Biochemist: The target is a VapC family toxin from a type II toxin-antitoxin system of Bacteroidota.

Target sequence: MGLNKFKSQEVFLDTAPLIYFIEGNTVYQDKLLKLFTAYDKGDFSFISSTLTLLEVLVQPMKMNRLDLVEQYKRVLSEASGIILVEVTTAVAVKAAELRAKYGLKTPDAIQVATAVTHGAKYFLTNDLRLKTVKEIITVTPNEL

Starting minibinder sequence: DEEEELRRRLERVGENFLKASRALRKLIFLAFVLTGQYEFFREYIRRKGREDDFDRYVRDFYSR

Structure prediction before any mutation:
């Protein structure tokens, strides 16, 4: 499979692949390193959602590290080059449709709806269950 | 087993840090700080001959 399908495409980055990369998950490490290296070279673009921002901020907030919270916010919202799409009313309506159609849990429905509404071609996630969603092509790190 | 798996994970994070773009490297650095693994990663990067890169990044991060 590999990364060739991503060339010049827009890929929605779900929370787990990002976390696995920054925390060094050994099962996916080689594939994620190749993925983020290709991204850094400009081979394709990433988008994500403000829900991804939410999930990244939980741990530093639990640790009462407000200094780190601000740094995470700035990097993800401005510096990374990853476009964080807002969960708008249109996204919420689409998420409800996907949730009704596929039985998705609300966080998953929001992520997929954000990707679909923004027009991403691929949805990159570790959750194989999201492959049932026909509105977008779901890819896992294992397939890279 | 647990300790060896942790060591491999930390080595991979160090490699990711060295290879990542500036912004993604910052996310990895923040994770080092949160986990208390800063000295382990500094030493790992030093063994790879890249401690100047790491130290410069740390100074840039705090000076902003």
């Amino acid at each position: 499979m590999g990364l060739n399908k991503f060339k010049s495409q827009e890929v929605f980055l779900d929370t787990a692949p990002l976390i696995y990369f920054i925390e060094g998950n050994t099962v996916y490490q080689d594939k994620l390193l190749k993925l983020f290296t290709a991204y850094d070279k400009g081979d394709f673009s990433f988008i994500s959602s403000t829900l991804t921002l939410l999930e990244v901020l939980v741990q530093p907030m639990k640790m009462n590290r407000l200094d780190l919270v601000e740094q995470y916010k700035r990097v993800l919202s401005e510096a990374s080059g990853i476009i964080l799409v807002e969960v708008t009313t249109a996204v919420a309506v689409k998420a409800a449709e996907l949730r009704a159609k596929y039985g998705l849990k609300t966080p998953d429905a929001i992520q997929v709806a954000t990707a679909v509404t923004h027009g991403a071609k691929y949805f990159l996630t570790n959750d194989l269950r999201l492959k049932t969603v026909k509105e977008i092509i779901t890819v896992t790190p294992n397939e890279l | 087993d647990e300790e060896e798996e942790l060591r491999r994970r930390l080595e991979r994070v160090g490699e990711n840090f060295l290879k990542a773009s500036r912004a993604l490297r910052k996310l990895i650095f923040l994770a080092f700080v949160l986990t208390g693994q800063y000295e382990f990663f500094r030493e790992y990067i030093r063994r790879k001959g890249r401690e100047d890169d790491f130290d410069r990044y740390v100074r840039d991060f705090y000076s902003r």

Structural biologist: All structures and binding outcomes here are computed predictions, not measurements.

Biochemist: Does Lys26Asp in the binder favour binding or disfavour it?

Structural biologist: It is predicted to favour it. The starting design has no reliable placement, whereas this variant docks with Asp26, in helix 2, against target Val75. Removing a positive charge near target Arg74 may help. This becomes the best design so far.

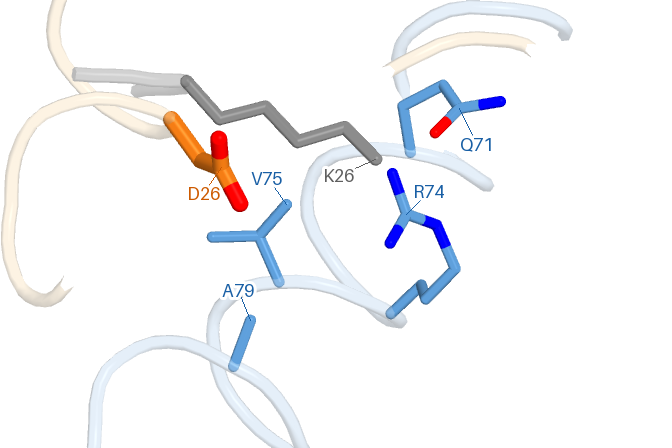
Lys26Asp near target Arg74 and Val75, with the old side chain gray, the new one orange and target residues blue. Here and below, any dashes link polar atoms that lie close in one sampled model; the discussion ignores those that don't recur across predictions.

Biochemist: Phe61Glu would impair recognition of the target. True?

Structural biologist: True, as modelled. Phe61, in helix 4, rests against target Gln71, and with glutamate the binder's placement becomes uncertain. A charged side chain probably cannot replace the ring's broad packing surface.

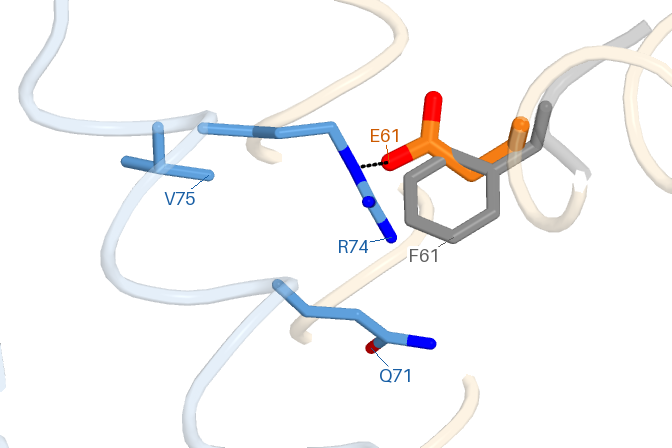
Phe61Glu with target Gln71, Arg74 and Val75.

Biochemist: Does Glu5Phe/Arg12Thr give better affinity than the best design so far has?

Structural biologist: No, predicted affinity is about equal. In helix 1, position 5 loses a glancing contact with target Thr26, while Thr12 keeps arginine's contact with target Gln29 and adds Gly24. Binder Leu34 also reaches target Arg65. Small gains and losses may cancel, and neither change is kept.

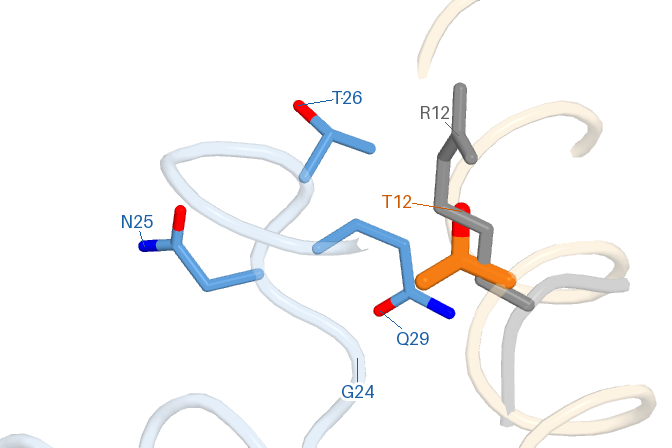
Arg12Thr with target Gly24, Thr26 and Gln29.

Biochemist: What happens to affinity when Leu30Gln is introduced?

Structural biologist: Predicted affinity falls sharply. Leu30, in helix 2, nestles among target Gln71, Tyr72 and Val75, and the variant has no convincing bound arrangement. This largely nonpolar patch probably cannot satisfy a buried amide's need for hydrogen bonds.

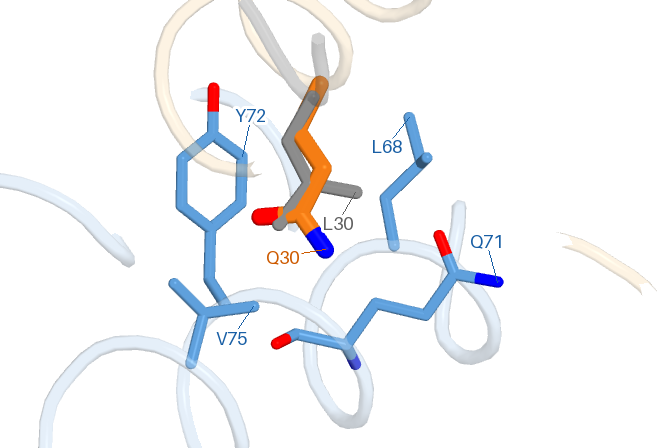
Leu30Gln with target Gln71, Tyr72 and Val75.

Biochemist: Does Arg64Glu reduce binding?

Structural biologist: Yes, it is predicted to. The binder's terminal Arg64 lies near target Arg74, so reversing its charge might seem attractive, yet the docking becomes uncertain. The contacts don't explain this result.

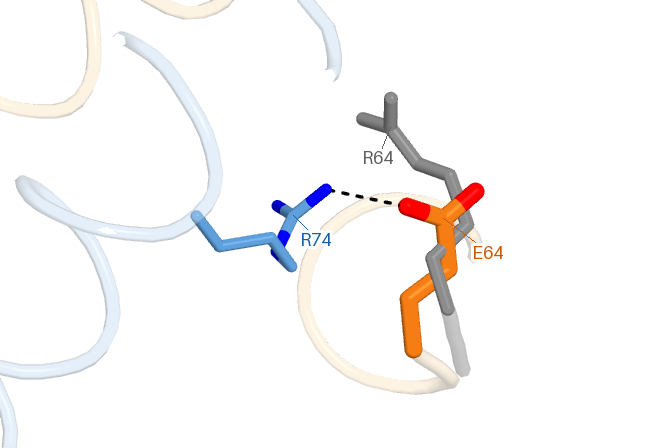
Arg64Glu with target Arg74.

Biochemist: Is Phe61Asp favourable or unfavourable for binding?

Structural biologist: Unfavourable, by prediction. The ring that lay against target Gln71 is gone, and the binder again lacks a dependable placement. Both acidic replacements fare worse despite nearby target Arg74, suggesting that packing matters more here than complementary charge.

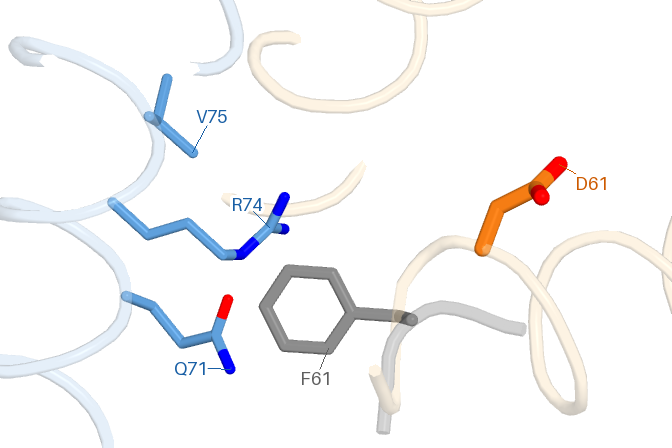
Phe61Asp with target Gln71, Arg74 and Val75.

Biochemist: Does Lys19Tyr/Asp26Tyr favour binding or disfavour it?

Structural biologist: It disfavours predicted binding. Lys19, in helix 1, contacts target Leu33, and Asp26 contacts target Val75; with both tyrosines, no clear binding mode emerges. The rings may crowd the interface, but neither can be blamed individually.

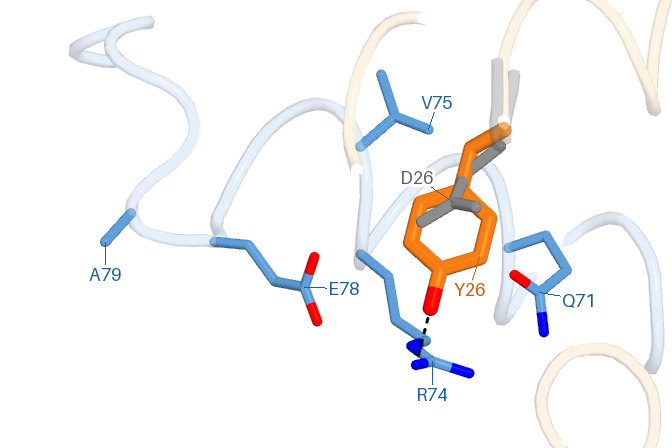
Asp26Tyr with target Arg74, Val75 and Glu78.

Biochemist: Leu27Phe would impair recognition. True?

Structural biologist: True, recognition is expected to suffer. Leu27, in helix 2, touches target Ile22, Tyr72, Val75 and Leu76. Phenylalanine trades the first two for Leu18, Phe21 and Ile82, while binder Arg12 gains a salt bridge to target Asp30. The ring finds hydrophobic partners, but presumably fits less well than branched leucine.

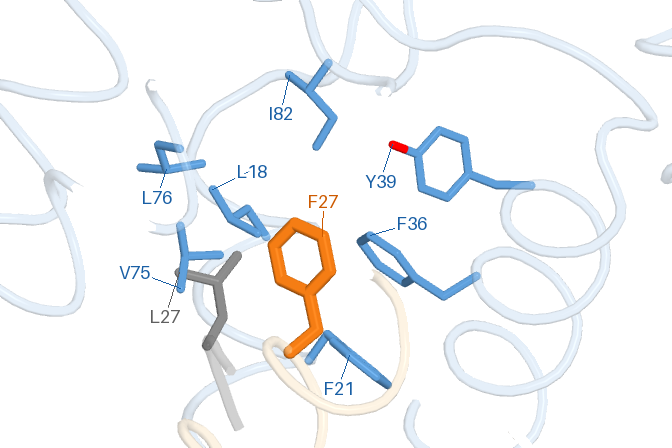
Leu27Phe with target Leu18, Phe21, Val75, Leu76 and Ile82.

Biochemist: Does Ala23Phe give better affinity than the best design so far has?

Structural biologist: Yes, far better predicted affinity. Ala23, in helix 2, only grazes target Ala79 and Ser80, whereas phenylalanine reaches Tyr39 and Ile82, apparently filling vacant hydrophobic space. Binder Arg22 also meets target Tyr39, and Arg12 hydrogen-bonds to the target's Gly24 backbone. These gains seem to outweigh binder Asp26 approaching the like-charged target Glu78, and Ser21 leaving target Asp40. Phe23 is carried forward with Asp26.

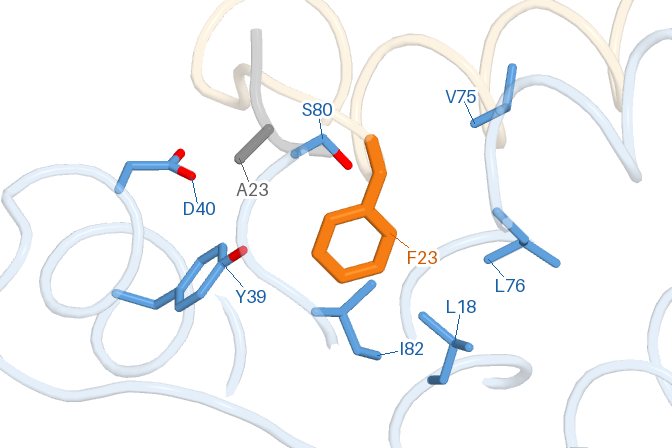
Ala23Phe with target Tyr39, Ser80 and Ile82.

Biochemist: What happens to affinity with Asn16Gln?

Structural biologist: Computed affinity falls steeply. Asn16, in helix 1, lies against target Phe21 and hydrogen-bonds to its backbone and to Gln29. With glutamine the binder shifts: the new residue touches target Leu33 and bonds to Thr37, while helix 1 loses contacts with target Gly24 and Gln29. The extra methylene may put the amide out of register with its original partners.

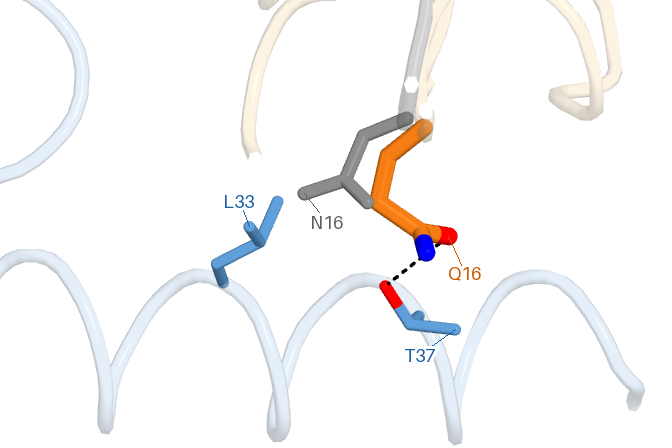
Asn16Gln with target Leu33 and Thr37, the old binder overlaid on the new pose.

Biochemist: Does Leu34Val reduce binding?

Structural biologist: No, predicted binding holds. Leu34, in helix 2, contacts target Gln59, Pro60, Met63, Arg65 and Leu68. With the smaller valine the binder repositions, and this residue meets target Ile22 and Tyr72. Binder Phe23 gains target Leu13 and Phe36, perhaps offsetting helix 1's losses at target Gly24 and Gln29. The best design so far is unchanged.

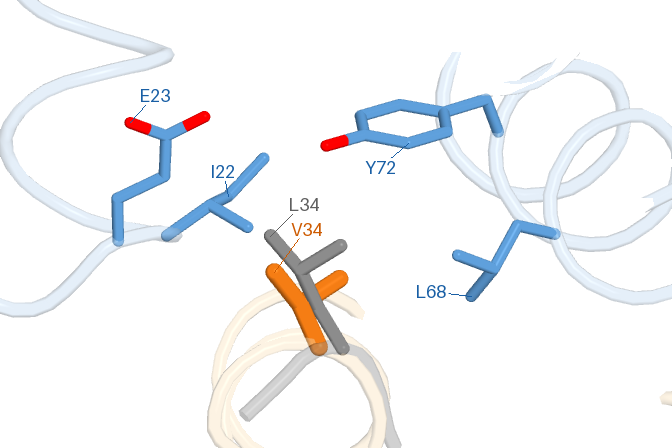
Leu34Val with target Ile22, Leu68 and Tyr72, the old binder overlaid on the new pose.

Biochemist: Is Val33Trp favourable or unfavourable?

Structural biologist: Unfavourable for modelled binding. Val33, in helix 2, sits against target Leu68, while tryptophan meets Gln71 instead. The binder moves, gaining contacts through Asn16 and Phe23 but losing those of Arg9 and Arg12 with target Gly24 and Gln29. The indole may be too bulky for valine's place.

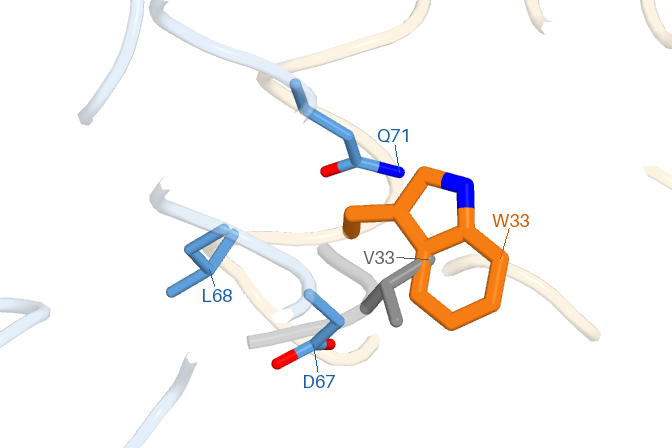
Val33Trp with target Asp67, Leu68 and Gln71.

Biochemist: Does Val13Leu/Ala20Gly favour binding or disfavour it?

Structural biologist: It favours predicted binding. Val13, in helix 1, touches target Glu23; in a shifted pose, leucine lies against Phe21, Gln29 and Leu33. Binder Arg12 exchanges target Gly24 and Gln29 for a salt bridge with Asp30, and Asn16 hydrogen-bonds to target Thr37. Loop position 20 only brushes target Asp40 either way. Leucine may bury more surface and glycine may ease the turn, but their contributions cannot be separated. Both are kept.

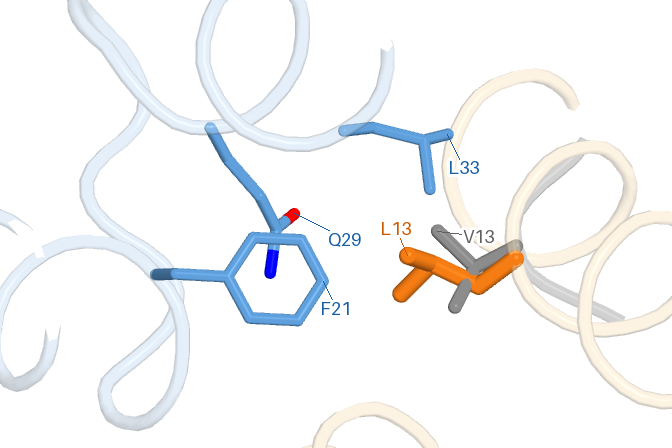
Val13Leu with target Phe21, Gln29 and Leu33, the old binder overlaid on the new pose.

Biochemist: Arg12Tyr would impair recognition. True?

Structural biologist: True, and the predicted loss is large. Tyrosine hydrogen-bonds to target Asp30 and touches Leu33, but the salt bridge disappears. So do the bonds from binder Asn16 to target Thr37 and from Phe23 to the target's Ser80 backbone. Charge pairing seems important in this pose; the earlier variant containing Thr12 had no such bridge to lose.

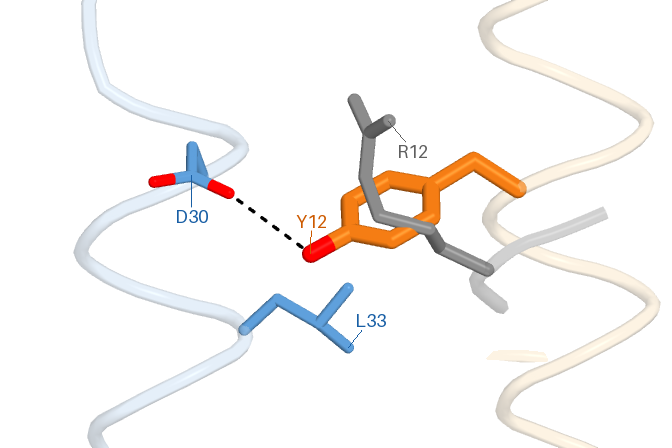
Arg12Tyr with target Asp30 and Leu33.

Biochemist: Does Arg9Asn/Tyr62Gln give better affinity than the best design so far has?

Structural biologist: No, far poorer predicted affinity. In helix 1, Arg9 leans on target Gln29, which asparagine scarcely reaches. In helix 4, Gln62 keeps the backbone hydrogen bond to target Arg74 but loses tyrosine's bond to Gln71. Binder Asn16 also loses target Thr37. Shorter side chains may loosen both regions, though either change could dominate.

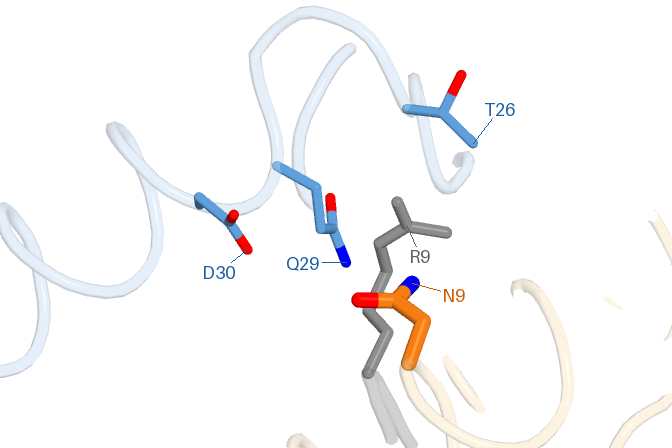
Arg9Asn with target Thr26, Gln29 and Asp30.

Biochemist: What happens to affinity when Leu34Val is introduced now, alongside Leu13 and Gly20?

Structural biologist: Predicted affinity rises. Here Leu34 contacts target Ile22, Leu68 and Tyr72, while valine sits against Ile22 and Glu23. Target Gln71 gains packing from binder Tyr62 and loses it from Leu30. The same change was neutral before, so the compact side chain may suit this already shifted interface, though the contacts alone don't show why. Val34 is kept.

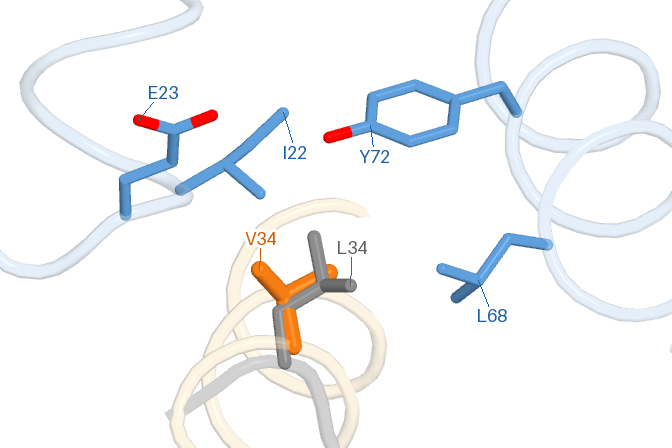
Leu34Val with target Ile22, Glu23, Leu68 and Tyr72.

Biochemist: Does Leu27Tyr reduce binding?

Structural biologist: Yes, modelled binding drops greatly. Leu27 now lies among target Phe21, Ile22, Phe36 and Val75. Tyrosine swaps Ile22 for Leu18 and hydrogen-bonds to the Val75 backbone, but binder Phe23 loses target Leu13 and Val75, and Asn16 loses target Thr37. As with phenylalanine, a ring seems the wrong shape here, even with an added hydrogen bond.

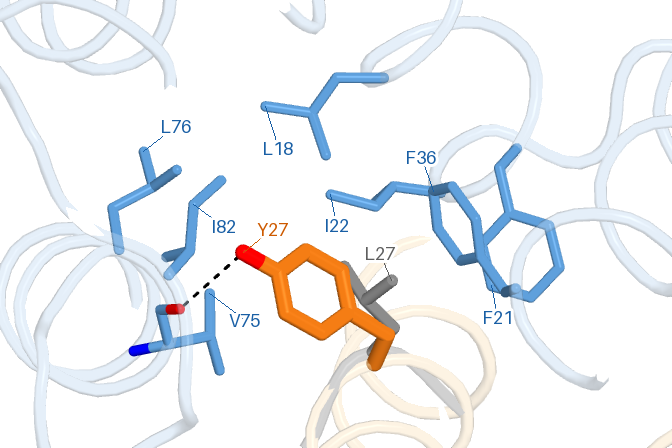
Leu27Tyr with target Leu18, Phe21, Ile22, Phe36 and Val75.

Biochemist: Which design comes out best overall?

Structural biologist: The one carrying Val13Leu/Ala20Gly/Ala23Phe/Lys26Asp/Leu34Val. It is predicted to bind far better than the starting design, with a confidently modelled interface.

Its sequence is: DEEEELRRRLERLGENFLKGSRFLRDLIFLAFVVTGQYEFFREYIRRKGREDDFDRYVRDFYSR

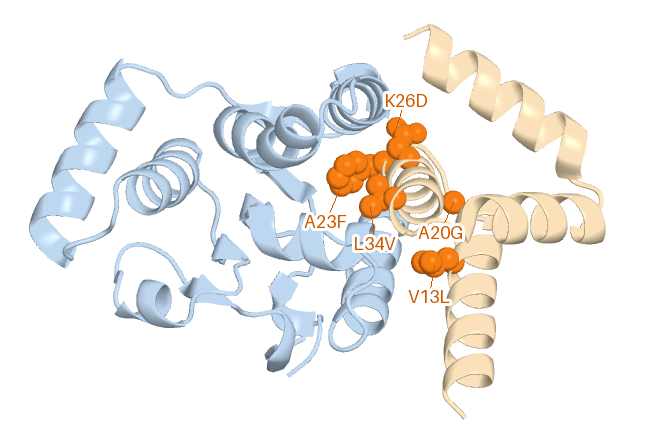
The final complex, with the target pale blue, the binder pale orange and side chains that differ from the start as orange spheres.

Biochemist: What does this target want from a binder?

Structural biologist: The predictions favour a carefully sized hydrophobic face on helix 2. A large aromatic at position 23 reaches target Phe36, Tyr39 and Ile82, while leucines at 27 and 30 cover the patch around target Ile22 and Val75. Aspartate is preferred to lysine at 26, where it hydrogen-bonds to target Ser80 in the final pose, and compact valine suits 34 in that setting.

On helix 1, they favour Arg12 pairing with target Asp30, the short amide of Asn16, and Leu13 together with Gly20 in the following loop. On helix 4, they favour the aromatics Phe61 and Tyr62 against target Gln71 and Arg74.

They argue against rings at binder position 27, tryptophan at 33, glutamine at 16 or 30, acidic residues at 61, glutamate at 64, and giving up Arg12 once its salt bridge has formed.